The target is an antirestriction protein from Burkholderiaceae.

Target sequence: MKVTAQPVPMVERMTFLPKVFGLKLMMKAEAMLYHTAEELAADSYKGGYWEYMKLSTRGGYAAPVNPARMRLQVAGNGYEGEVSADAAGVIITLFVLSNLMFETSGKDEALTQMLIRNWEQLREYAATHTEAREIYRAID

Starting minibinder sequence: MDKLEIILRELKRAAKKDDGRLKIRFNGYIVEALSRGDRRLFKLSKENGKTGFNIFKLNKDSSDKIRIRAKLLKVLAESRDDDDIEIEYEE

Folding the sequences together gives this model.
């Protein structure tokens, strides 16, 4: 079955971050989303509103809304490229999920398992994204 | 034994466990691996960077194994040969 994404309605925004990252980590994860955007998109990202996207299976991602196109630089693998704000959100959220799962492993195994499963679904969604090539290059 | 084969050997050892965990520091890079049930997760990052990159599944997916080897070889080619490897098992 193909993983799809839908915008999170306003009334569900309060529960989005706990569902993706866990209640214990929701504030830390929010900060990591903003920091990762600043790190990867230093020339493009200037803050602003973030759209939340839920996946048809589980989990989701958060994406900046502005600017509509973002120049990303990923120091770890040397990726440089321009993507939509939505694709940038998928990339940013994949990095935050992966960092958190390795950080929580050995400390909170239930939370680690949740993060792994949400990461797997977002990676599966990324494979069907119109910008899948750039997403996979950025996270490669 | 060269550094690549040491790292790959340790990755294989961690992958044999259902709850394996591995952290290796070398030349300003961090390699991390997790085994949880049938999942085998891999992360390669720079020590002073906040982001890294991931390769999913180490087992029977030969393309992932080739990609992990290529990534490690590239990093080792860019690194000084005289740096030490530190292996940490965080339990």
């Amino acid at each position: 079955m193909k993983v799809t994404a839908q915008p999170v309605p306003m009334v569900e925004r309060m529960t989005f971050l706990p569902k993706v990252f866990g209640l214990k980590l929701m504030m830390k994860a929010e900060a990591m989303l903003y920091h990762t955007a600043e790190e990867l998109a230093a020339d493009s990202y200037k803050g602003g509103y973030w759209e939340y996207m839920k996946l048809s299976t589980r989990g989701g991602y958060a994406a900046p809304v502005n600017p509509a196109r973002m120049r990303l630089q990923v120091a770890g693998n040397g990726y440089e490229g321009e993507v939509s704000a939505d694709a940038a959100g998928v990339i940013i959220t994949l990095f935050v999920l992966s960092n958190l799962m390795f950080e929580t492993s050995g400390k909170d195994e239930a939370l680690t398992q949740m993060l792994i499963r949400n990461w797997e679904q977002l990676r599966e969604y990324a494979a069907t994204h119109t910008e899948a090539r750039e997403i996979y290059r950025a996270i490669d | 034994m060269d550094k690549l084969e040491i790292i790959l050997r340790e990755l294989k050892r961690a992958a044999k466990k259902d709850d394996g965990r591995l952290k290796i520091r070398f030349n300003g890079y961090i390699v991390e691996a997790l085994s949880r049930g049938d999942r085998r997760l891999f992360k390669l990052s720079k020590e002073n960077g906040k982001t890294g990159f991931n390769i999913f599944k180490l087992n029977k997916d030969s393309s992932d194994k080739i990609r992990i080897r290529a990534k490690l070889l590239k990093v080792l080619a860019e690194s000084r040969d005289d740096d030490d490897i530190e292996i940490e098992y965080e339990e």

All structures and outcomes here are computed predictions, not laboratory measurements.

## K50L/G52S

This pair of changes in a binder loop was computed to be favorable and became the baseline. Like the lysine before it, L50 rested against the target's H35, but its backbone added a hydrogen bond to target N99. S52 made only glancing contacts, while neighboring T51 gained packing against target V74. The loop may have settled better, though neither change can be credited alone.

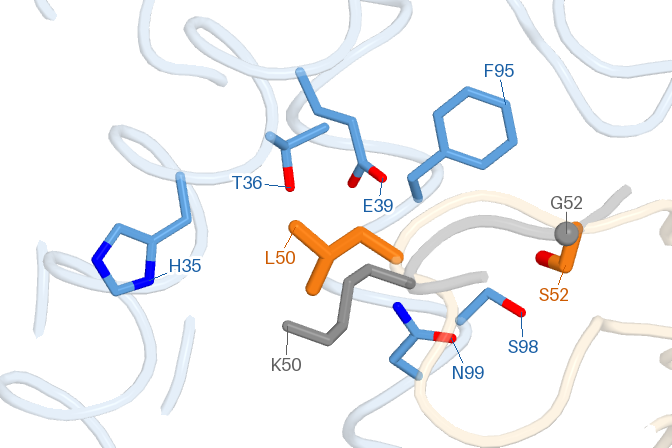
K50L/G52S near target H35, N99 and F95, with old side chains in gray, new ones in orange and target residues in blue. These views use one predicted model apiece and draw its polar contacts as dashes; some don't hold up in repeat predictions, and the text doesn't count them.

## K43E/K71Y/E90Q

These changes were computed to be strongly unfavorable, and the variant could not be placed reliably on the target. The binder's K43 had hydrogen-bonded to target N99 and lain against F102, whereas K71 and E90 only grazed the surface. Reversing the charge at 43 is therefore a plausible cause, but it was not isolated.

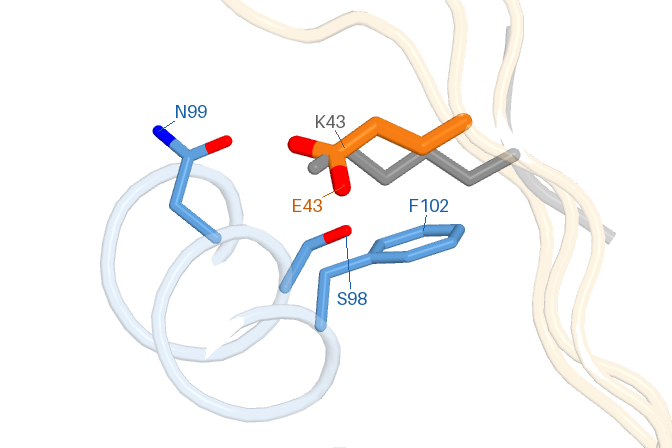
K43E beside target S98, N99 and F102.

## T51L

Made alone, T51L came out as strongly unfavorable in the computation. The binder's threonine had nestled against the target's hydrophobic L40, V74 and F95, but leucine lay against T36 and E39 instead. In this version of the loop, leaving that patch probably cost more than new contacts elsewhere repaid.

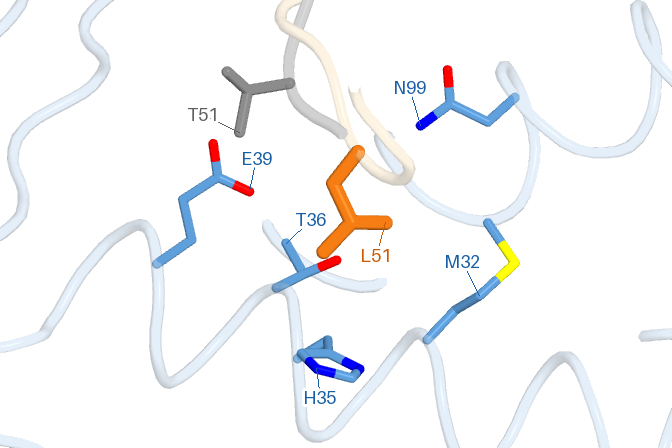
T51L near target T36, E39 and N99, with the old binder laid onto the new pose.

## L41F/T51L/F56R

The computed effect of this combination was unfavorable, and the binder shifted on the target. On a binder strand, F41 extended leucine's contact with target I116 to M101, F102 and W119. However, L51 again missed the hydrophobic patch. R56 traded packing on target W119 and E120 for a salt bridge to D140, close to the positive R123.

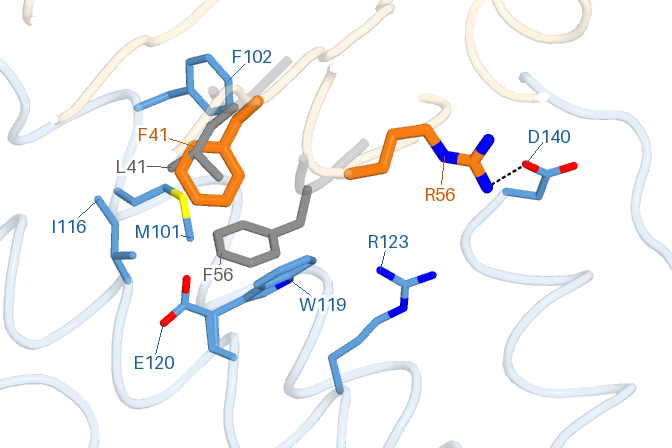
L41F/F56R with target F102, I116, W119, R123 and D140.

## R36F/F53H/N54R

Together, these strand changes were computed to be unfavorable. The binder's R36 gave up its salt bridge to target E109, with phenylalanine lying against T112, Q113 and I116. H53 moved from target D140 to F95 and N99, and R54 swapped a hydrogen bond to S98 for a salt bridge to D140. The new pairings apparently did not make up for the old.

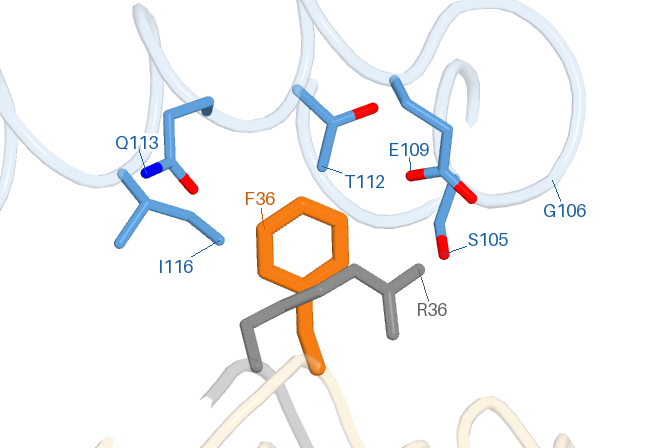
R36F near target E109, T112, Q113 and I116.

## R36Q/S52E

This variant was also unfavorable by computation. Neutral Q36 touched target Q113 and I116 but could not keep the salt bridge to E109. In the binder's loop, E52 met target G76, and T51 lost V74. Either the missing charge pair or the disturbed loop could be responsible.

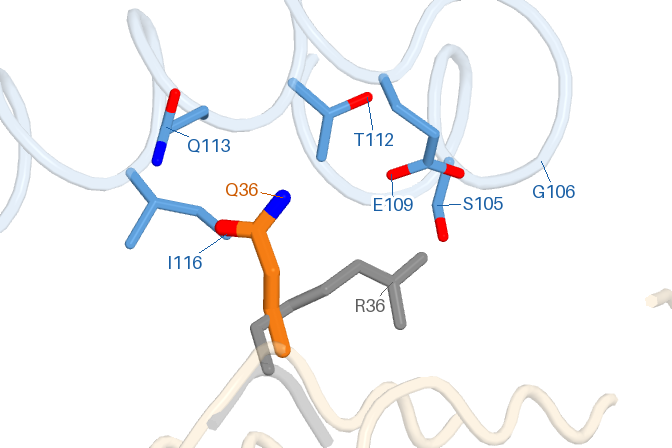
R36Q near target E109, Q113 and I116.

## R21N/E32A

Shortening these strand side chains was computed to be strongly unfavorable, leaving no trustworthy binding pose. The binder's R21 had hydrogen-bonded to both the side chain and backbone of target S105, and E32 had leaned on F102. Asparagine and alanine may lack the reach for those contacts.

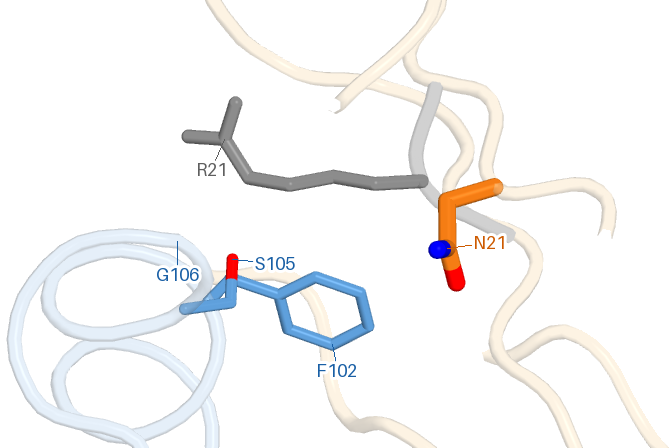
R21N near target F102, S105 and G106, with the variant laid onto the earlier design's pose.

## L34N/N54L/K71R

The computation rated these changes unfavorable. N34 kept leucine's contact with target F102 but lost S105. L54 packed against target S98, F102 and W119 at the price of the hydrogen bond to S98, while R71, on a binder helix, reached N77 and the D140 backbone. The binder's R39 also lost its salt bridge to target E120, so polar losses may have outweighed the added packing.

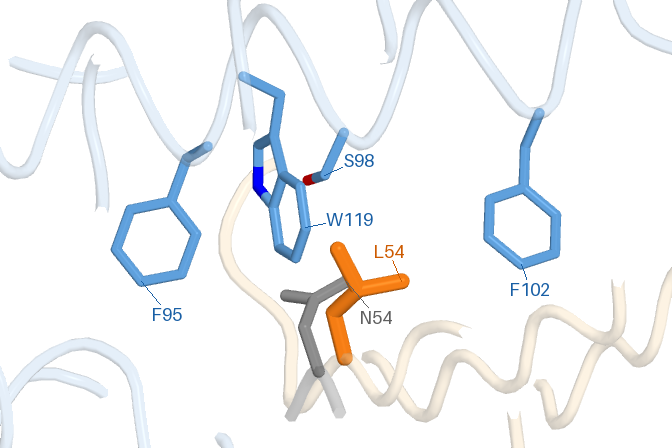
N54L among target F95, S98, F102 and W119.

## L34V/K43R/L50F

Although chemically conservative, this set was computed to be strongly unfavorable. R43 preserved lysine's contacts with target N99 and F102, but the smaller V34 no longer reached S105. F50 lay against target M32 and H35 without the backbone hydrogen bond to N99. The whole binder shifted, suggesting that size and shape matter even within a chemical class.

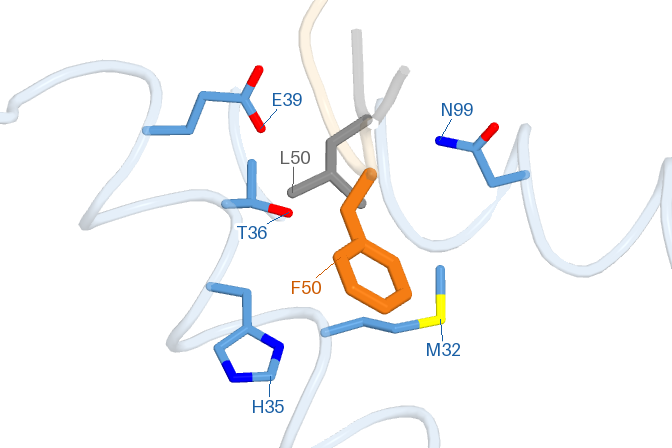
L50F near target M32, H35 and N99.

## G49S

G49S was computed to be favorable and was carried into the baseline. Glycine had only brushed target N99, whereas serine hydrogen-bonded to target E39. Next door, the binder's L50 gained packing on target T36 and a backbone hydrogen bond to E39. A small hydroxyl donor suits a carboxylate, and here it seems to have secured the neighboring loop too.

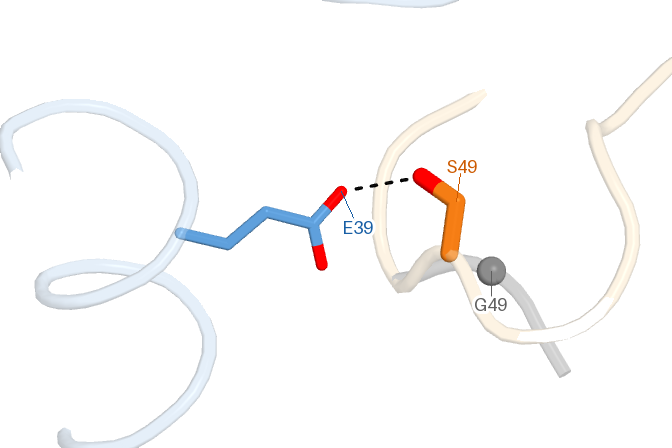
G49S beside target E39.

## R36Q/L41F/K43I

These strand changes proved strongly unfavorable in the computation. F41 again spread across the target's hydrophobic surface, adding F102 and W119. But Q36 lost the salt bridge to target E109, and I43, though still against F102, could not hydrogen-bond to N99. Broader hydrophobic coverage appeared to be a poor substitute for these polar links.

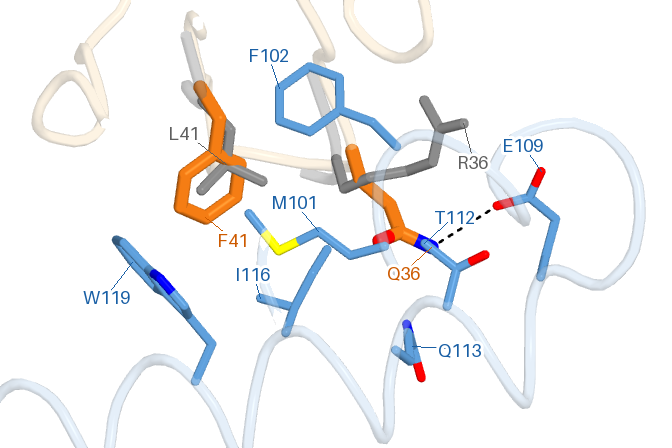
L41F/R36Q with target F102, E109, I116 and W119.

## L34P

Proline at binder position 34 was computed to be strongly unfavorable, and no dependable pose emerged. Leucine had covered target F102 and S105 from within a strand. Proline lacks a backbone NH and fits sheets poorly, so it may have distorted the strand as well as removing that packing.

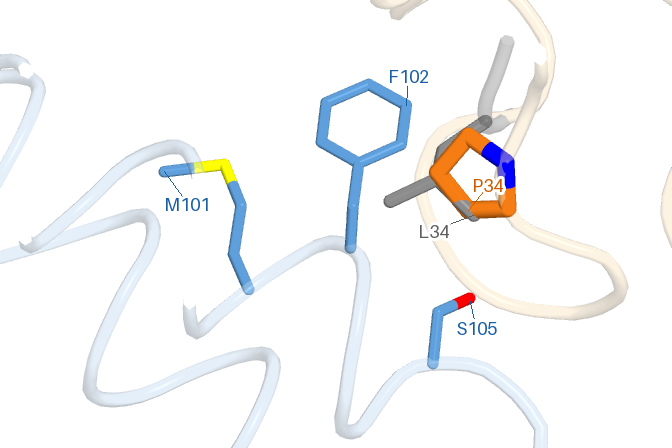
L34P near target M101, F102 and S105.

## E32D/R39M

This pair had a strongly unfavorable computed effect. D32 still touched target F102, but M39 exchanged arginine's salt bridge to target E120 for contact with I116. The lost charge pair is the more visible explanation, even though the binder's R39 had sat near the like-charged target R117. A contribution from the shorter D32 cannot be excluded.

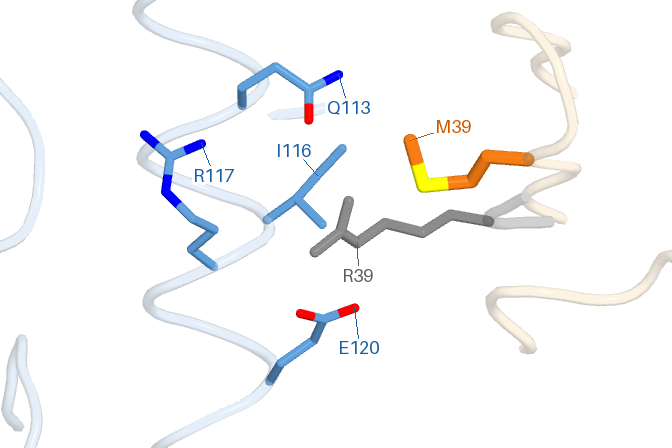
R39M near target I116, R117 and E120.

## T51K/F56L

Changing these positions together was computed to be unfavorable. K51 left the target's L40, V74 and F95 for E39, while the binder's S49 and L50 lost their hydrogen bonds to E39. L56 gave up phenylalanine's packing on target W119 and E120 and only skimmed D140. Both sites lost packing, and either could have mattered.

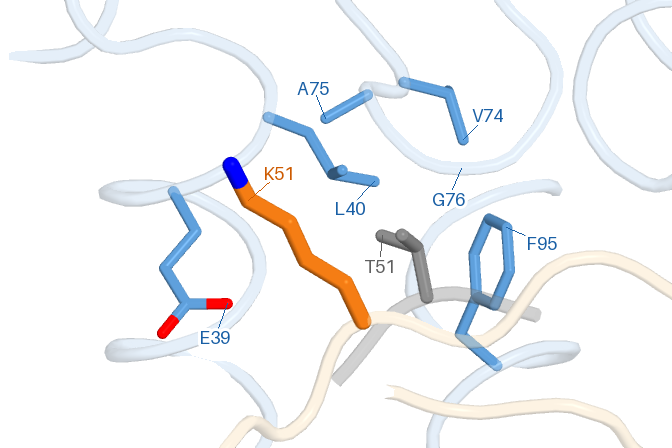
T51K near target E39, L40, V74 and F95.

## D19Y/F53S/E91I

This trio was computed to be favorable and joined the baseline. The binder's D19 had no lasting target contact, but tyrosine lay against target E109 and hydrogen-bonded to it. S53 replaced phenylalanine's packing on target D140 with a hydrogen bond to its backbone. Position 91 had no stable contact before or after. Hydroxyl groups near these acidic residues plausibly helped, although the changes were not separated.

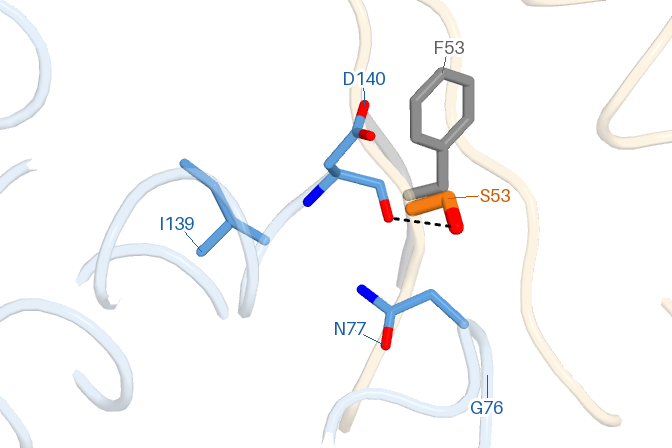
F53S near target N77, I139 and D140.

## N54T

N54T was computed to be roughly neutral, so the baseline stayed. Threonine kept the hydrogen bond to target S98 and added packing on W119, but lost the hydrogen bonds to the target's I139 backbone. Those gains and losses may have canceled out.

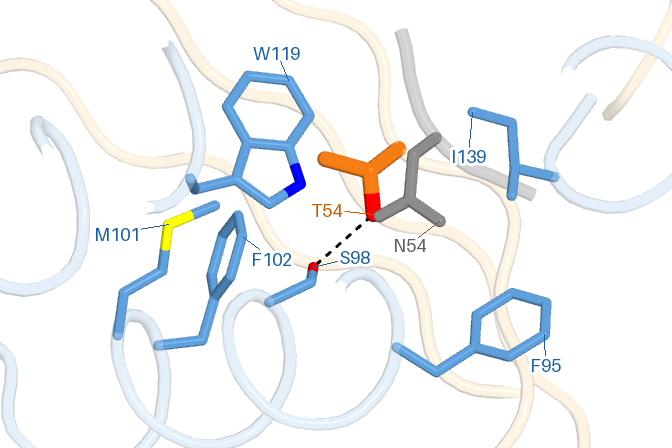
N54T among target S98, W119 and I139.

## T51L/F56R

On this baseline, the pair made essentially no computed difference and was not kept. This time L51 held on to target L40, V74 and F95 while adding E39, and R56 still lay against W119. Leucine's earlier poor showing thus seems to have depended on its surroundings rather than on size alone.

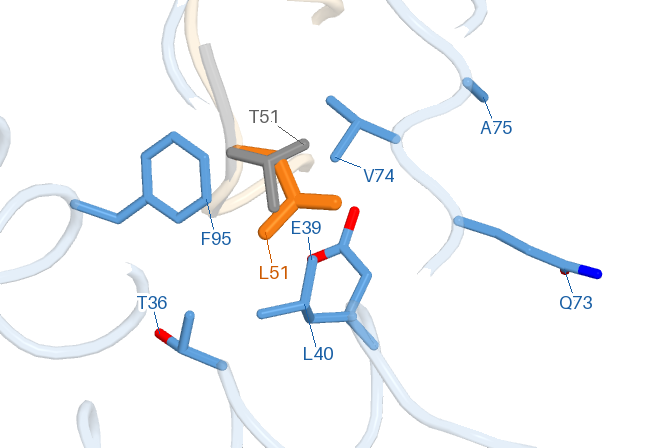
T51L with target E39, L40, V74 and F95.

## The resulting design

The best design carried D19Y/G49S/K50L/G52S/F53S/E91I. It was computed to be far more favorable than the start, with a confidently predicted interface.

Final sequence: MDKLEIILRELKRAAKKDYGRLKIRFNGYIVEALSRGDRRLFKLSKENSLTSSNIFKLNKDSSDKIRIRAKLLKVLAESRDDDDIEIEYEI

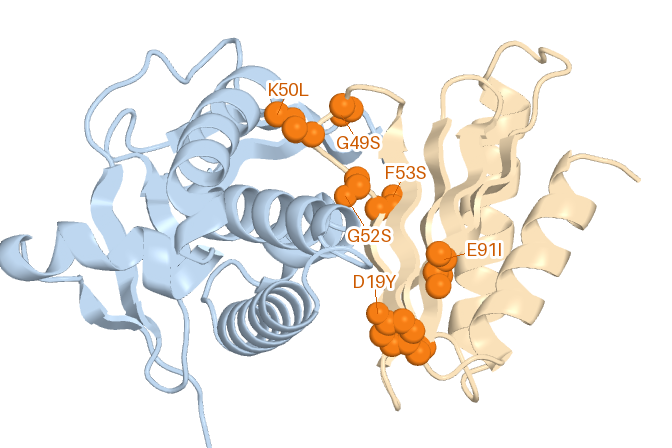
The final complex, with the target in pale blue, the binder in pale orange and side chains that differ from the start as orange spheres.

## What this target wants

The predictions favor a well-seated binder loop, with serine at 49 bonding to target E39, leucine at 50 against H35 and T36, and position 51 on the L40/V74/F95 patch. Threonine served there, and leucine was tolerated only when it kept those contacts. Serines at 52 and 53 and tyrosine at 19 arrived in favorable combinations, but only G49S was shown to help alone.

Along the strands, the modeled interface has binder L34, L41 and F56 covering target F102, I116 and W119, with E32 also against F102. Polar partners surround this packing: binder Y19 and R36 for target E109, R39 for E120, K43 for N99, R21 for the F102 backbone, and asparagine or threonine at 54 for S98. From a binder helix, R67 and K71 pair with target D140.

The predictions disfavor proline at 34 and changes that pull position 51 off its patch. With less certainty, since these came in combinations, they also argue against shortening R21 and E32 or removing the positive charges at 36, 39 and 43, even for extra hydrophobic contact.